# Editing a minibinder against a Clan AA aspartic protease

The surface this minibinder covers is a patch of strands and loops on a Clan AA aspartic protease, where tyrosines and other greasy side chains lie among charged ones. The binder is a helical protein of 65 residues.

Target sequence: MAVRVKVRLKALKGKKETIEEIALLNTGYESKEPEIVIPKETAEKLGLWPHLPDGTEVGDYEVGGGGKVRVYYIENCLEIQVLTEDTVSNPILVSAVIMEGEKEVLLSDKSISALQIVLEDAGKGIWRFKKEEKLRKSYSL

Starting binder: MEELARRLRRAVERGDEEEIQRVLNEMERSGVDILVAIRLWLAARRGDFDEIERLLEAVLERARQ

This is the structural model for those sequences.
Amino acid sequence: MAVRVKVRLKALKGKKETIEEIALLNTGYESKEPEIVIPKETAEKLGLWPHLPDGTEVGDYEVGGGGKVRVYYIENCLEIQVLTEDTVSNPILVSAVIMEGEKEVLLSDKSISALQIVLEDAGKGIWRFKKEEKLRKSYSL
Amino acid sequence: MEELARRLRRAVERGDEEEIQRVLNEMERSGVDILVAIRLWLAARRGDFDEIERLLEAVLERARQ
């Protein structure tokens, strides 16, 4: 079972919209600094697409098998918070990777750590905040 | 994976975009997550050697498990 959490995303560039999304804790997603992948549709809601902020890096990555994925990287463009039934985490600053074809918001390992998330039993969808004993379950709709 | 990491470092130093792409595709076939491969590719394009080394360290550590 994968772990998903509800998040608030606040754009710090562009039209500076704030939205709520469901994010997947994508363990093994390595990055230098806290970073998330967002769908193009999510970037539109945030006001980061199609008018990309200055300094956005754009390129095409060739996937094995001959396909290409268009990728946009926007440094330090969002604040992200975890929303639960009884608390809201402190916001952290993240960079965004907009990747065509992606359907979920994906959190890097650095983002998971910065949000103070501990995976207690990822196979059962059980997590907690680092300084709390309360166990929480993966978000389900 | 050690050999792929050495090849990537050399390719980035030389600016060999075709070799960078080949190594990253071989890394994908060896089990590296596509998001990590894309992160390495972005870091390579901007010449961010510190990020390349941190990503490679994590890839190599994971491969040893």

All structures and binding effects here are computed estimates that only experiments could confirm. A script chooses the edits, and each mutant is compared with the parent sequence, the best design up to that point.

## R54V

If you try R54V in the binder, what would you anticipate for binding? A predicted improvement. The starting design has no reliable modelled placement on the target, while the mutant docks with V54, in helix 4, grazing the target's K32. Removing a positive charge near that lysine may matter more than the faint contact itself. This becomes the parent sequence.

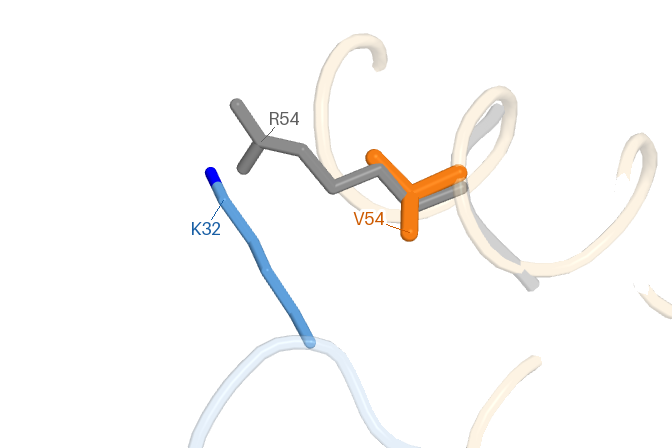
R54V beside K32, with the old side chain in gray, the new one in orange and target residues in blue. Here and below, any dashes link polar atoms that lie close in one sampled model; the text counts only contacts that most of the models share.

## E28I and I34K

Is the E28I and I34K mutant worth synthesizing for tighter binding? No, it is predicted to bind worse. The binder's E28, in helix 2, hydrogen bonds to the target's Y61 and rests against it, while loop residue I34 brushes Y61 and V63. The mutant cannot be placed with confidence. Isoleucine cannot make that hydrogen bond, and lysine brings charge to a greasy patch, so either could be responsible.

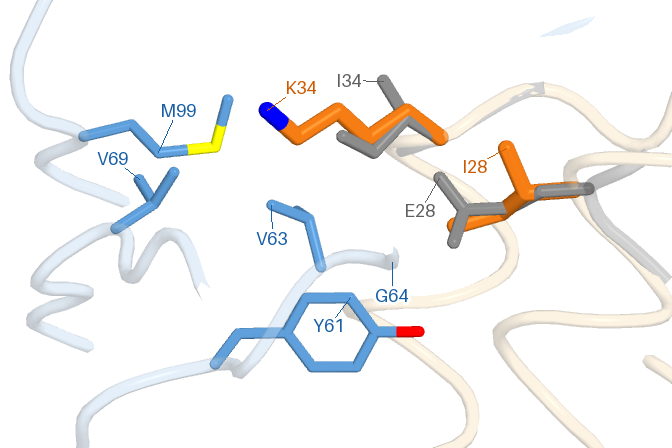
E28I and I34K with the target's Y61, V63 and M99.

## L42I and E51A

What happens to binding with L42I and E51A? It is predicted to stay put. In helix 3, L42 touches the target's E57 and Y73, and isoleucine keeps only Y73. In helix 4, alanine meets the target's K32 as E51 does. New salt bridges, from binder R46 to target E75 and binder D48 to K32, bring no net gain, so the parent sequence stands.

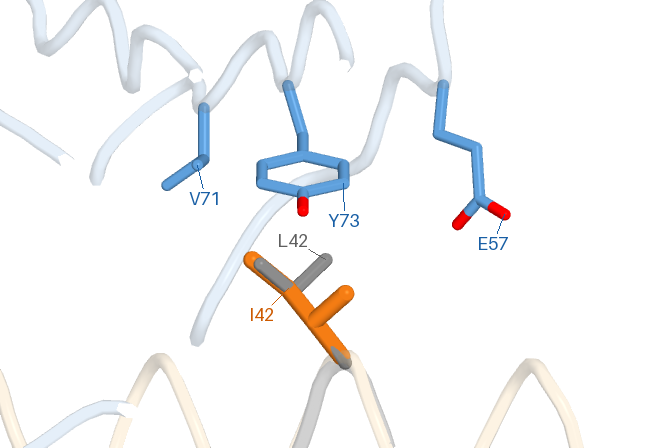
L42I with the target's E57, V71 and Y73.

## N25W

What would you expect from N25W? A decline in predicted binding. The binder's N25, in helix 2, hydrogen bonds to the backbone of the target's E62. With tryptophan, the model finds no convincing complex. A bulky ring is probably a poor substitute for a small amide reaching toward the edge of a strand.

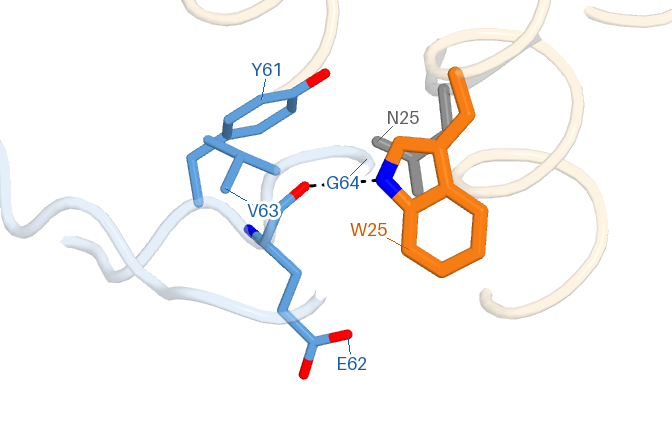
N25W with the target's Y61, E62 and V63.

## E18R and E51A

Is E18R with E51A worth making? Probably not, since predicted binding looks unchanged. Position 18, in helix 2, has no lasting contact with the target under either charge. A51 again touches the target's K32, while the binder's L42 slips off the target's E57. Both mutants carrying E51A are neutral, which suggests this glutamate is dispensable.

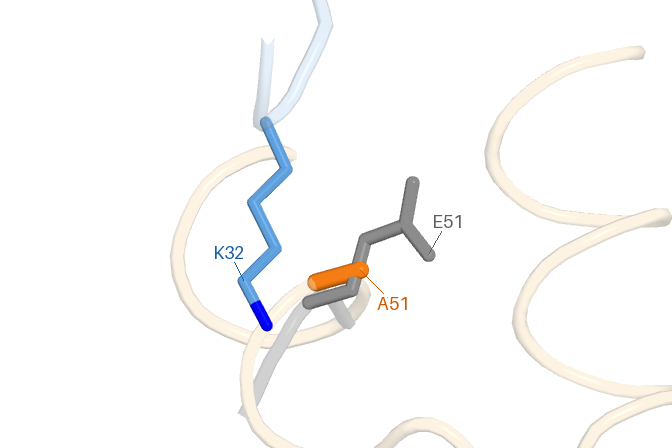
E51A beside the target's K32.

## L8F and D33H

How does binding respond to L8F and D33H? It is expected to go down. The binder's L8, in helix 1, makes no steady contact with the target, and loop residue D33 only skims the target's G28. The mutant loses its well-defined placement. Larger rings could disturb the binder's fold or crowd the target's loop, but the contacts do not say which.

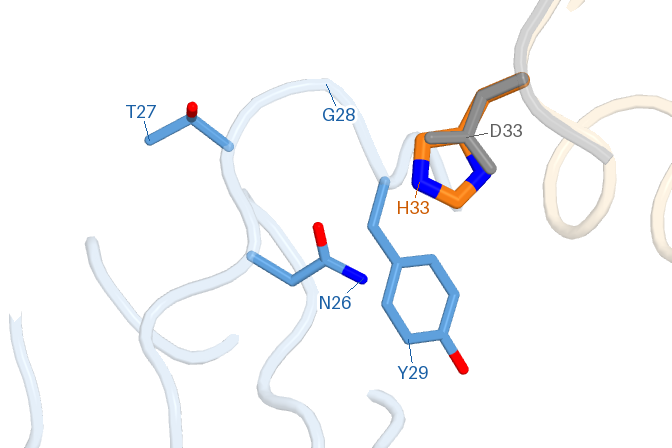
D33H with the target's N26, T27, G28 and Y29.

## D33N and L55I

If you try D33N with L55I, what outcome would you anticipate? Better predicted binding. N33 gives up the faint touch on the target's G28, and I55, in helix 4, lies against the target's E30 and S31 just as leucine does.

The gains appear elsewhere: binder R39 reaches target S31, R46 forms a salt bridge with E75, and E51 hydrogen bonds to the backbone of K32, although L42 leaves E57. The binder may be settling differently, and neither edit can take sole credit. Both are carried forward.

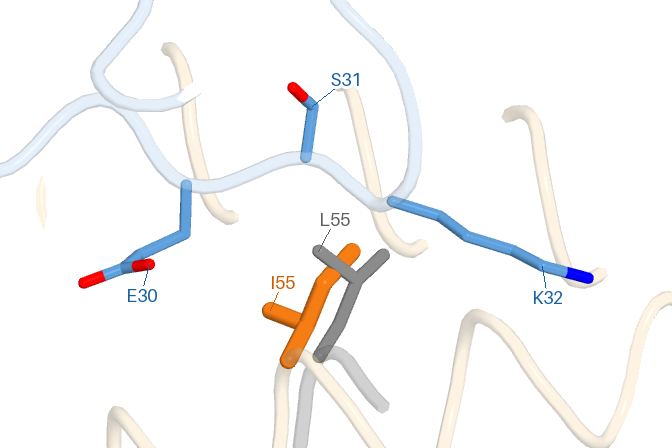
L55I with the target's E30, S31 and K32.

## E28R and D50W

Does E28R with D50W merit synthesis? No, its predicted binding is far worse. R28 still lies against the target's Y61 but loses the glutamate's hydrogen bond, and the binder's Q21 and I34 also leave that ring. In helix 4, W50 only grazes the target's K32, as D50 does. Both mutants that replace E28 decline, hinting that its hydrogen bond matters, though each carries another edit.

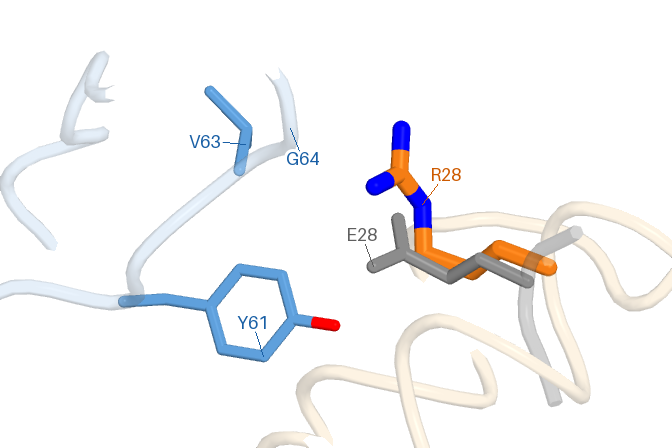
E28R with the target's Y61, V63 and G64.

## L35V

What happens to binding in the L35V mutant? It is predicted to go up. In helix 3, L35 contacts the target's Y29 and M99, while the shorter valine contacts Y29 and V37. Nearby, binder N33 gains a hydrogen bond to target N26, V36 meets Y29, and R39 hydrogen bonds to Y73.

The binder's Q21, L24 and I34 lose touch with the target's Y61, yet the trade is favorable. A smaller hydrophobic side chain may let this end of the helix nestle closer. L35V joins the parent sequence.

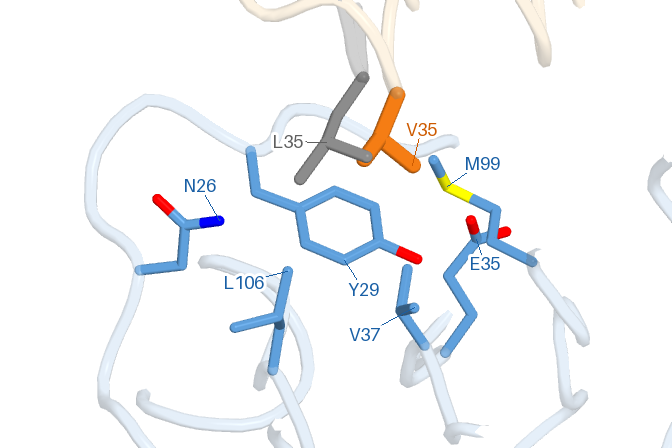
L35V with the target's N26, Y29, V37 and M99.

## I34R

What would you anticipate from I34R? A predicted decline. In the binder's loop, isoleucine brushes the target's Y61 and V63, and arginine presses more firmly on V63. Binder Q21 regains Y61, while I55 loses the target's S31. Together with the earlier mutant carrying I34K, this suggests that a long, positive side chain suits this greasy spot poorly.

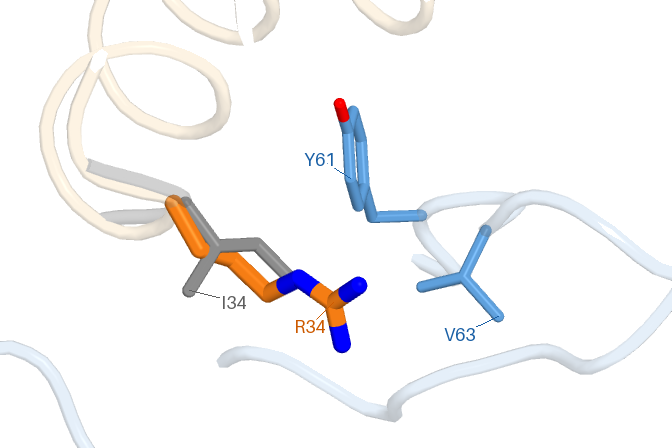
I34R with the target's Y61 and V63.

## D50E

Is D50E worth synthesizing? Probably not, as computed binding is about the same. The longer glutamate turns a glancing contact with the target's K32 into a salt bridge. Exposed charge pairs often gain little over their interactions with water, which may be why this one earns no place in the parent sequence.

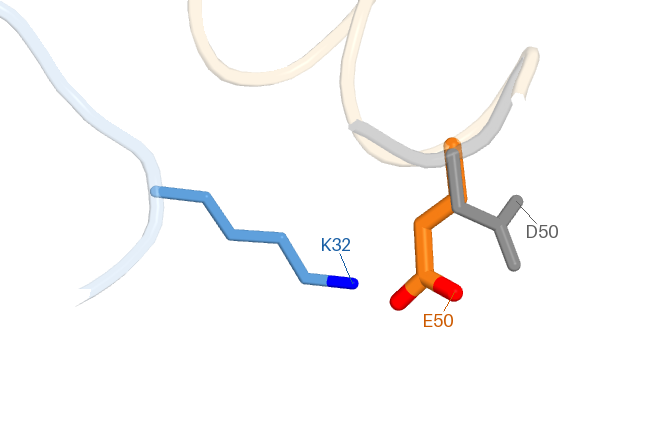
D50E beside the target's K32.

## V36L and E51I

Where does binding go with V36L and E51I? It is predicted to fall. Both positions keep their partners: L36, in helix 3, touches the target's Y29 and E30, and I51 touches K32.

Around them, the hydrogen bonds from binder N33 to target N26 and from R39 to Y73 disappear, and V35 trades V37 for M99. Binder L24 newly reaches Y61, and W41 reaches V71. The larger leucine might nudge the helix out of place, but its effect cannot be separated from that of E51I.

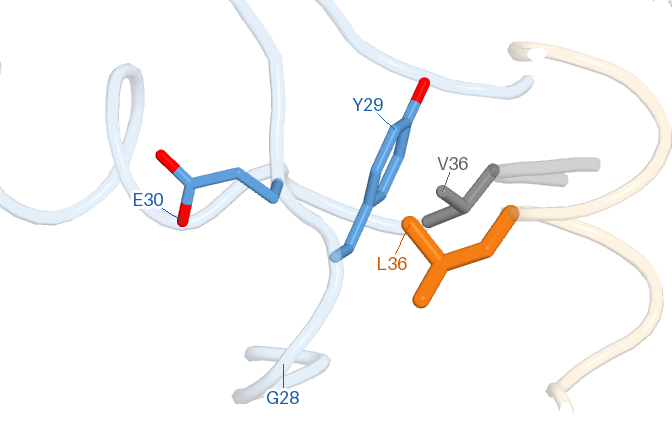
V36L with the target's G28, Y29 and E30.

## A37L and E51R

If you try A37L with E51R, what would you expect? A large predicted decline. The binder's A37, in helix 3, just reaches the target's Y61, and E51 sits against K32. The mutant has no dependable binding position. Leucine may crowd the tyrosine, arginine may repel the lysine, or both.

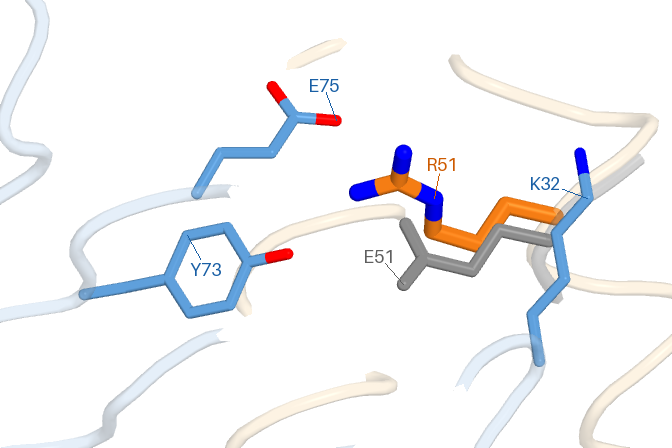
E51R with the target's K32, Y73 and E75.

## E51K and V59L

Is E51K with V59L a candidate for tighter binding? No, it is predicted to bind much worse. In helix 4, E51 contacts the target's K32 and V59 lightly touches E30. After the edits, the model cannot settle on a complex. Position 51 tolerates alanine, but both mutants with a positive charge there fall sharply. Repulsion from K32 is plausible, although neither isolates it.

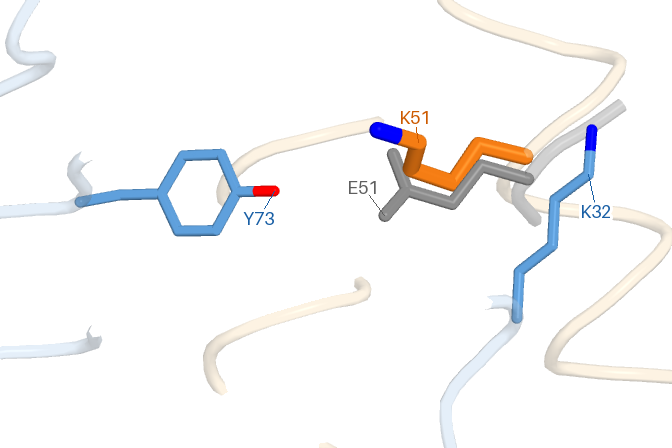
E51K with the target's K32 and Y73.

## I38L

What does I38L do to binding? Computed binding drops sharply. The binder's I38, in helix 3, fits against the target's Y61, V71 and M99, and with leucine no trustworthy placement remains. The two side chains have the same size and similar greasiness but branch at different carbons, so shape probably matters here.

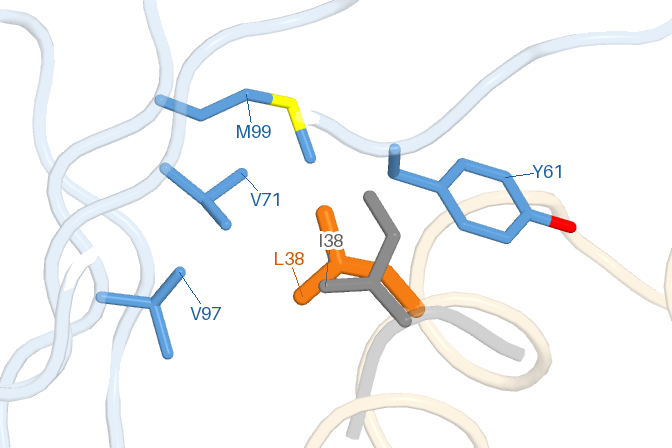
I38L with the target's Y61, V71 and M99.

## L42E and R62E

What would you anticipate from L42E with R62E? Weaker predicted binding. E42 exchanges leucine's contacts with the target's E57 and Y73 for one with V71. In helix 4, the binder's R62 leans on the target's G28, and glutamate lets go.

Binder V35 shifts from Y29 and V37 to M99, and N33 loses its bond to N26. New contacts from binder L24 to Y61 and E28 to the G64 backbone do not compensate. Either added negative charge may be unwelcome near the target's glutamates.

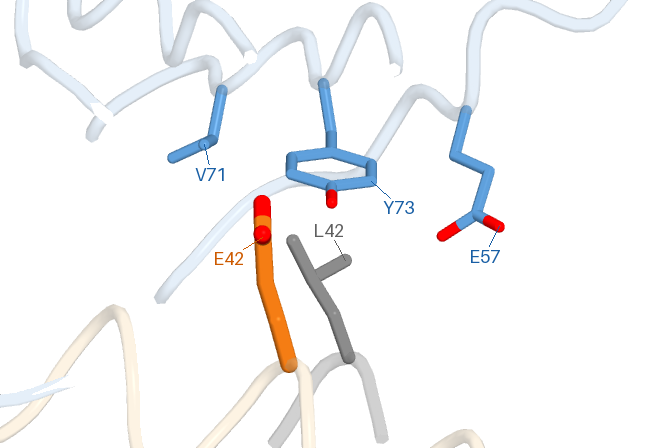
L42E with the target's E57, V71 and Y73.

## R45N

Is R45N worth making? No, it is predicted to bind worse. From helix 3, the binder's R45 hydrogen bonds to the backbone of the target's V58. Asparagine seems too short to span that gap and makes no stable contact. Binder L42 also loses the target's E57.

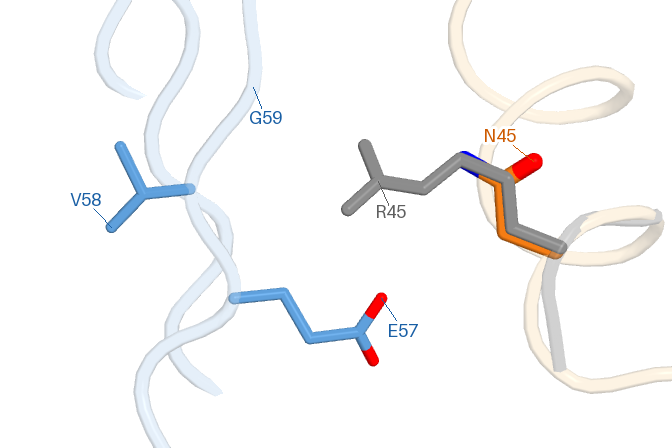
R45N with the target's E57, V58 and G59.

## I38P and R46K

What happens to binding with I38P and R46K? It is expected to go up. P38 keeps the target's Y61 but gives up V71 and M99, while K46, further along helix 3, preserves arginine's contact and salt bridge with the target's E57.

Binder Q21 and L24 return to Y61, and N33 gains a hydrogen bond to the T27 backbone. Meanwhile V36 leaves Y29, W41 leaves G59, and R39 loses its bond to Y73. Proline often disrupts helices, but near the start of this one its compact ring may allow a closer fit than leucine does. The edits are untested separately, and both are carried forward.

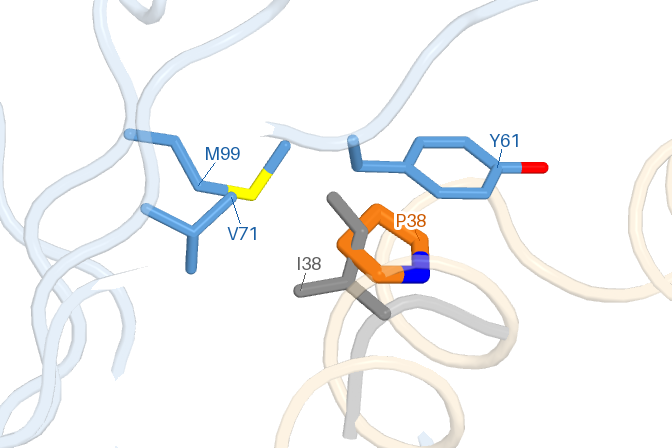
I38P with the target's Y61, V71 and M99.

## N25Q and A58K

If you try N25Q with A58K, what would you expect? A decline in modelled binding. N25 hydrogen bonds to the target's Y61 and the E62 backbone. Q25 keeps the E62 bond, bonds to Y61 through a backbone atom and also touches V63. In helix 4, K58 meets the target's E30 as alanine does, with no salt bridge, and binder V59 loses E30. These modest shifts do not clearly explain the result.

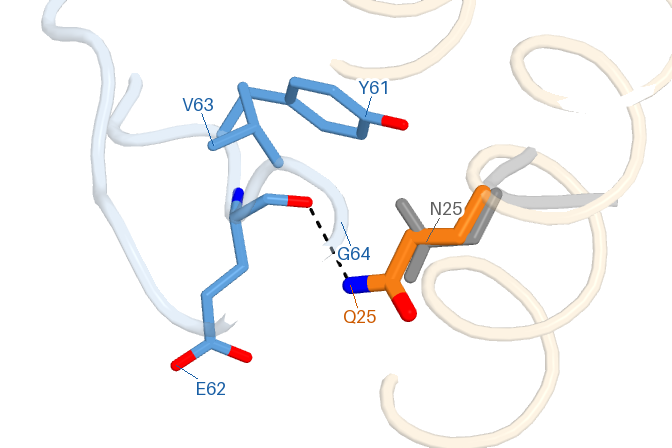
N25Q with the target's Y61, E62 and V63.

## What this target wants from a binder

The best design combines R54V, D33N, L55I, L35V, I38P and R46K. It is predicted to bind far better than the start, with a confidently modelled interface.

Final binder: MEELARRLRRAVERGDEEEIQRVLNEMERSGVNIVVAPRLWLAARKGDFDEIEVILEAVLERARQ

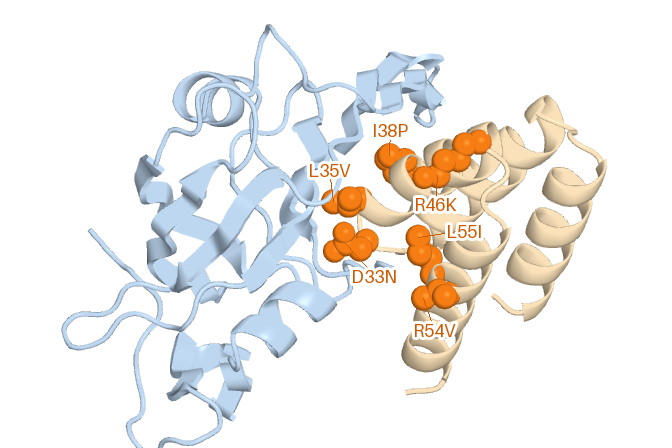
The final complex, with the target in pale blue, the binder in pale orange and side chains that differ from the start as orange spheres.

The predictions favor surrounding the target's Y61. Binder Q21, L24, A37, P38 and W41 lie against it, while N25 and E28 supply hydrogen bonds. Q21, N25 and W41 also bond to the neighboring target backbone. The small amide at binder position 25 and the glutamate at 28 look worth keeping.

Beside the target's Y29, the predictions favor a compact hydrophobic residue at binder position 35, with N33 bonding to the adjacent loop. Further along helix 3, they favor a hydrophobic residue at 42, arginine's reach at 45, and positive charges at 39 and 46 to pair with the target's E35 and E57. Helix 4 covers the target's loop from G28 to K32 with V54, I55, A58, V59 and R62.

The changes to avoid on this evidence are tryptophan at binder position 25, leucine at 38, arginine at 34 and, at 51 or 54, a positive charge facing the target's K32. Extra bulk at 36 or 37 is also suspect, though it is only tested alongside other edits.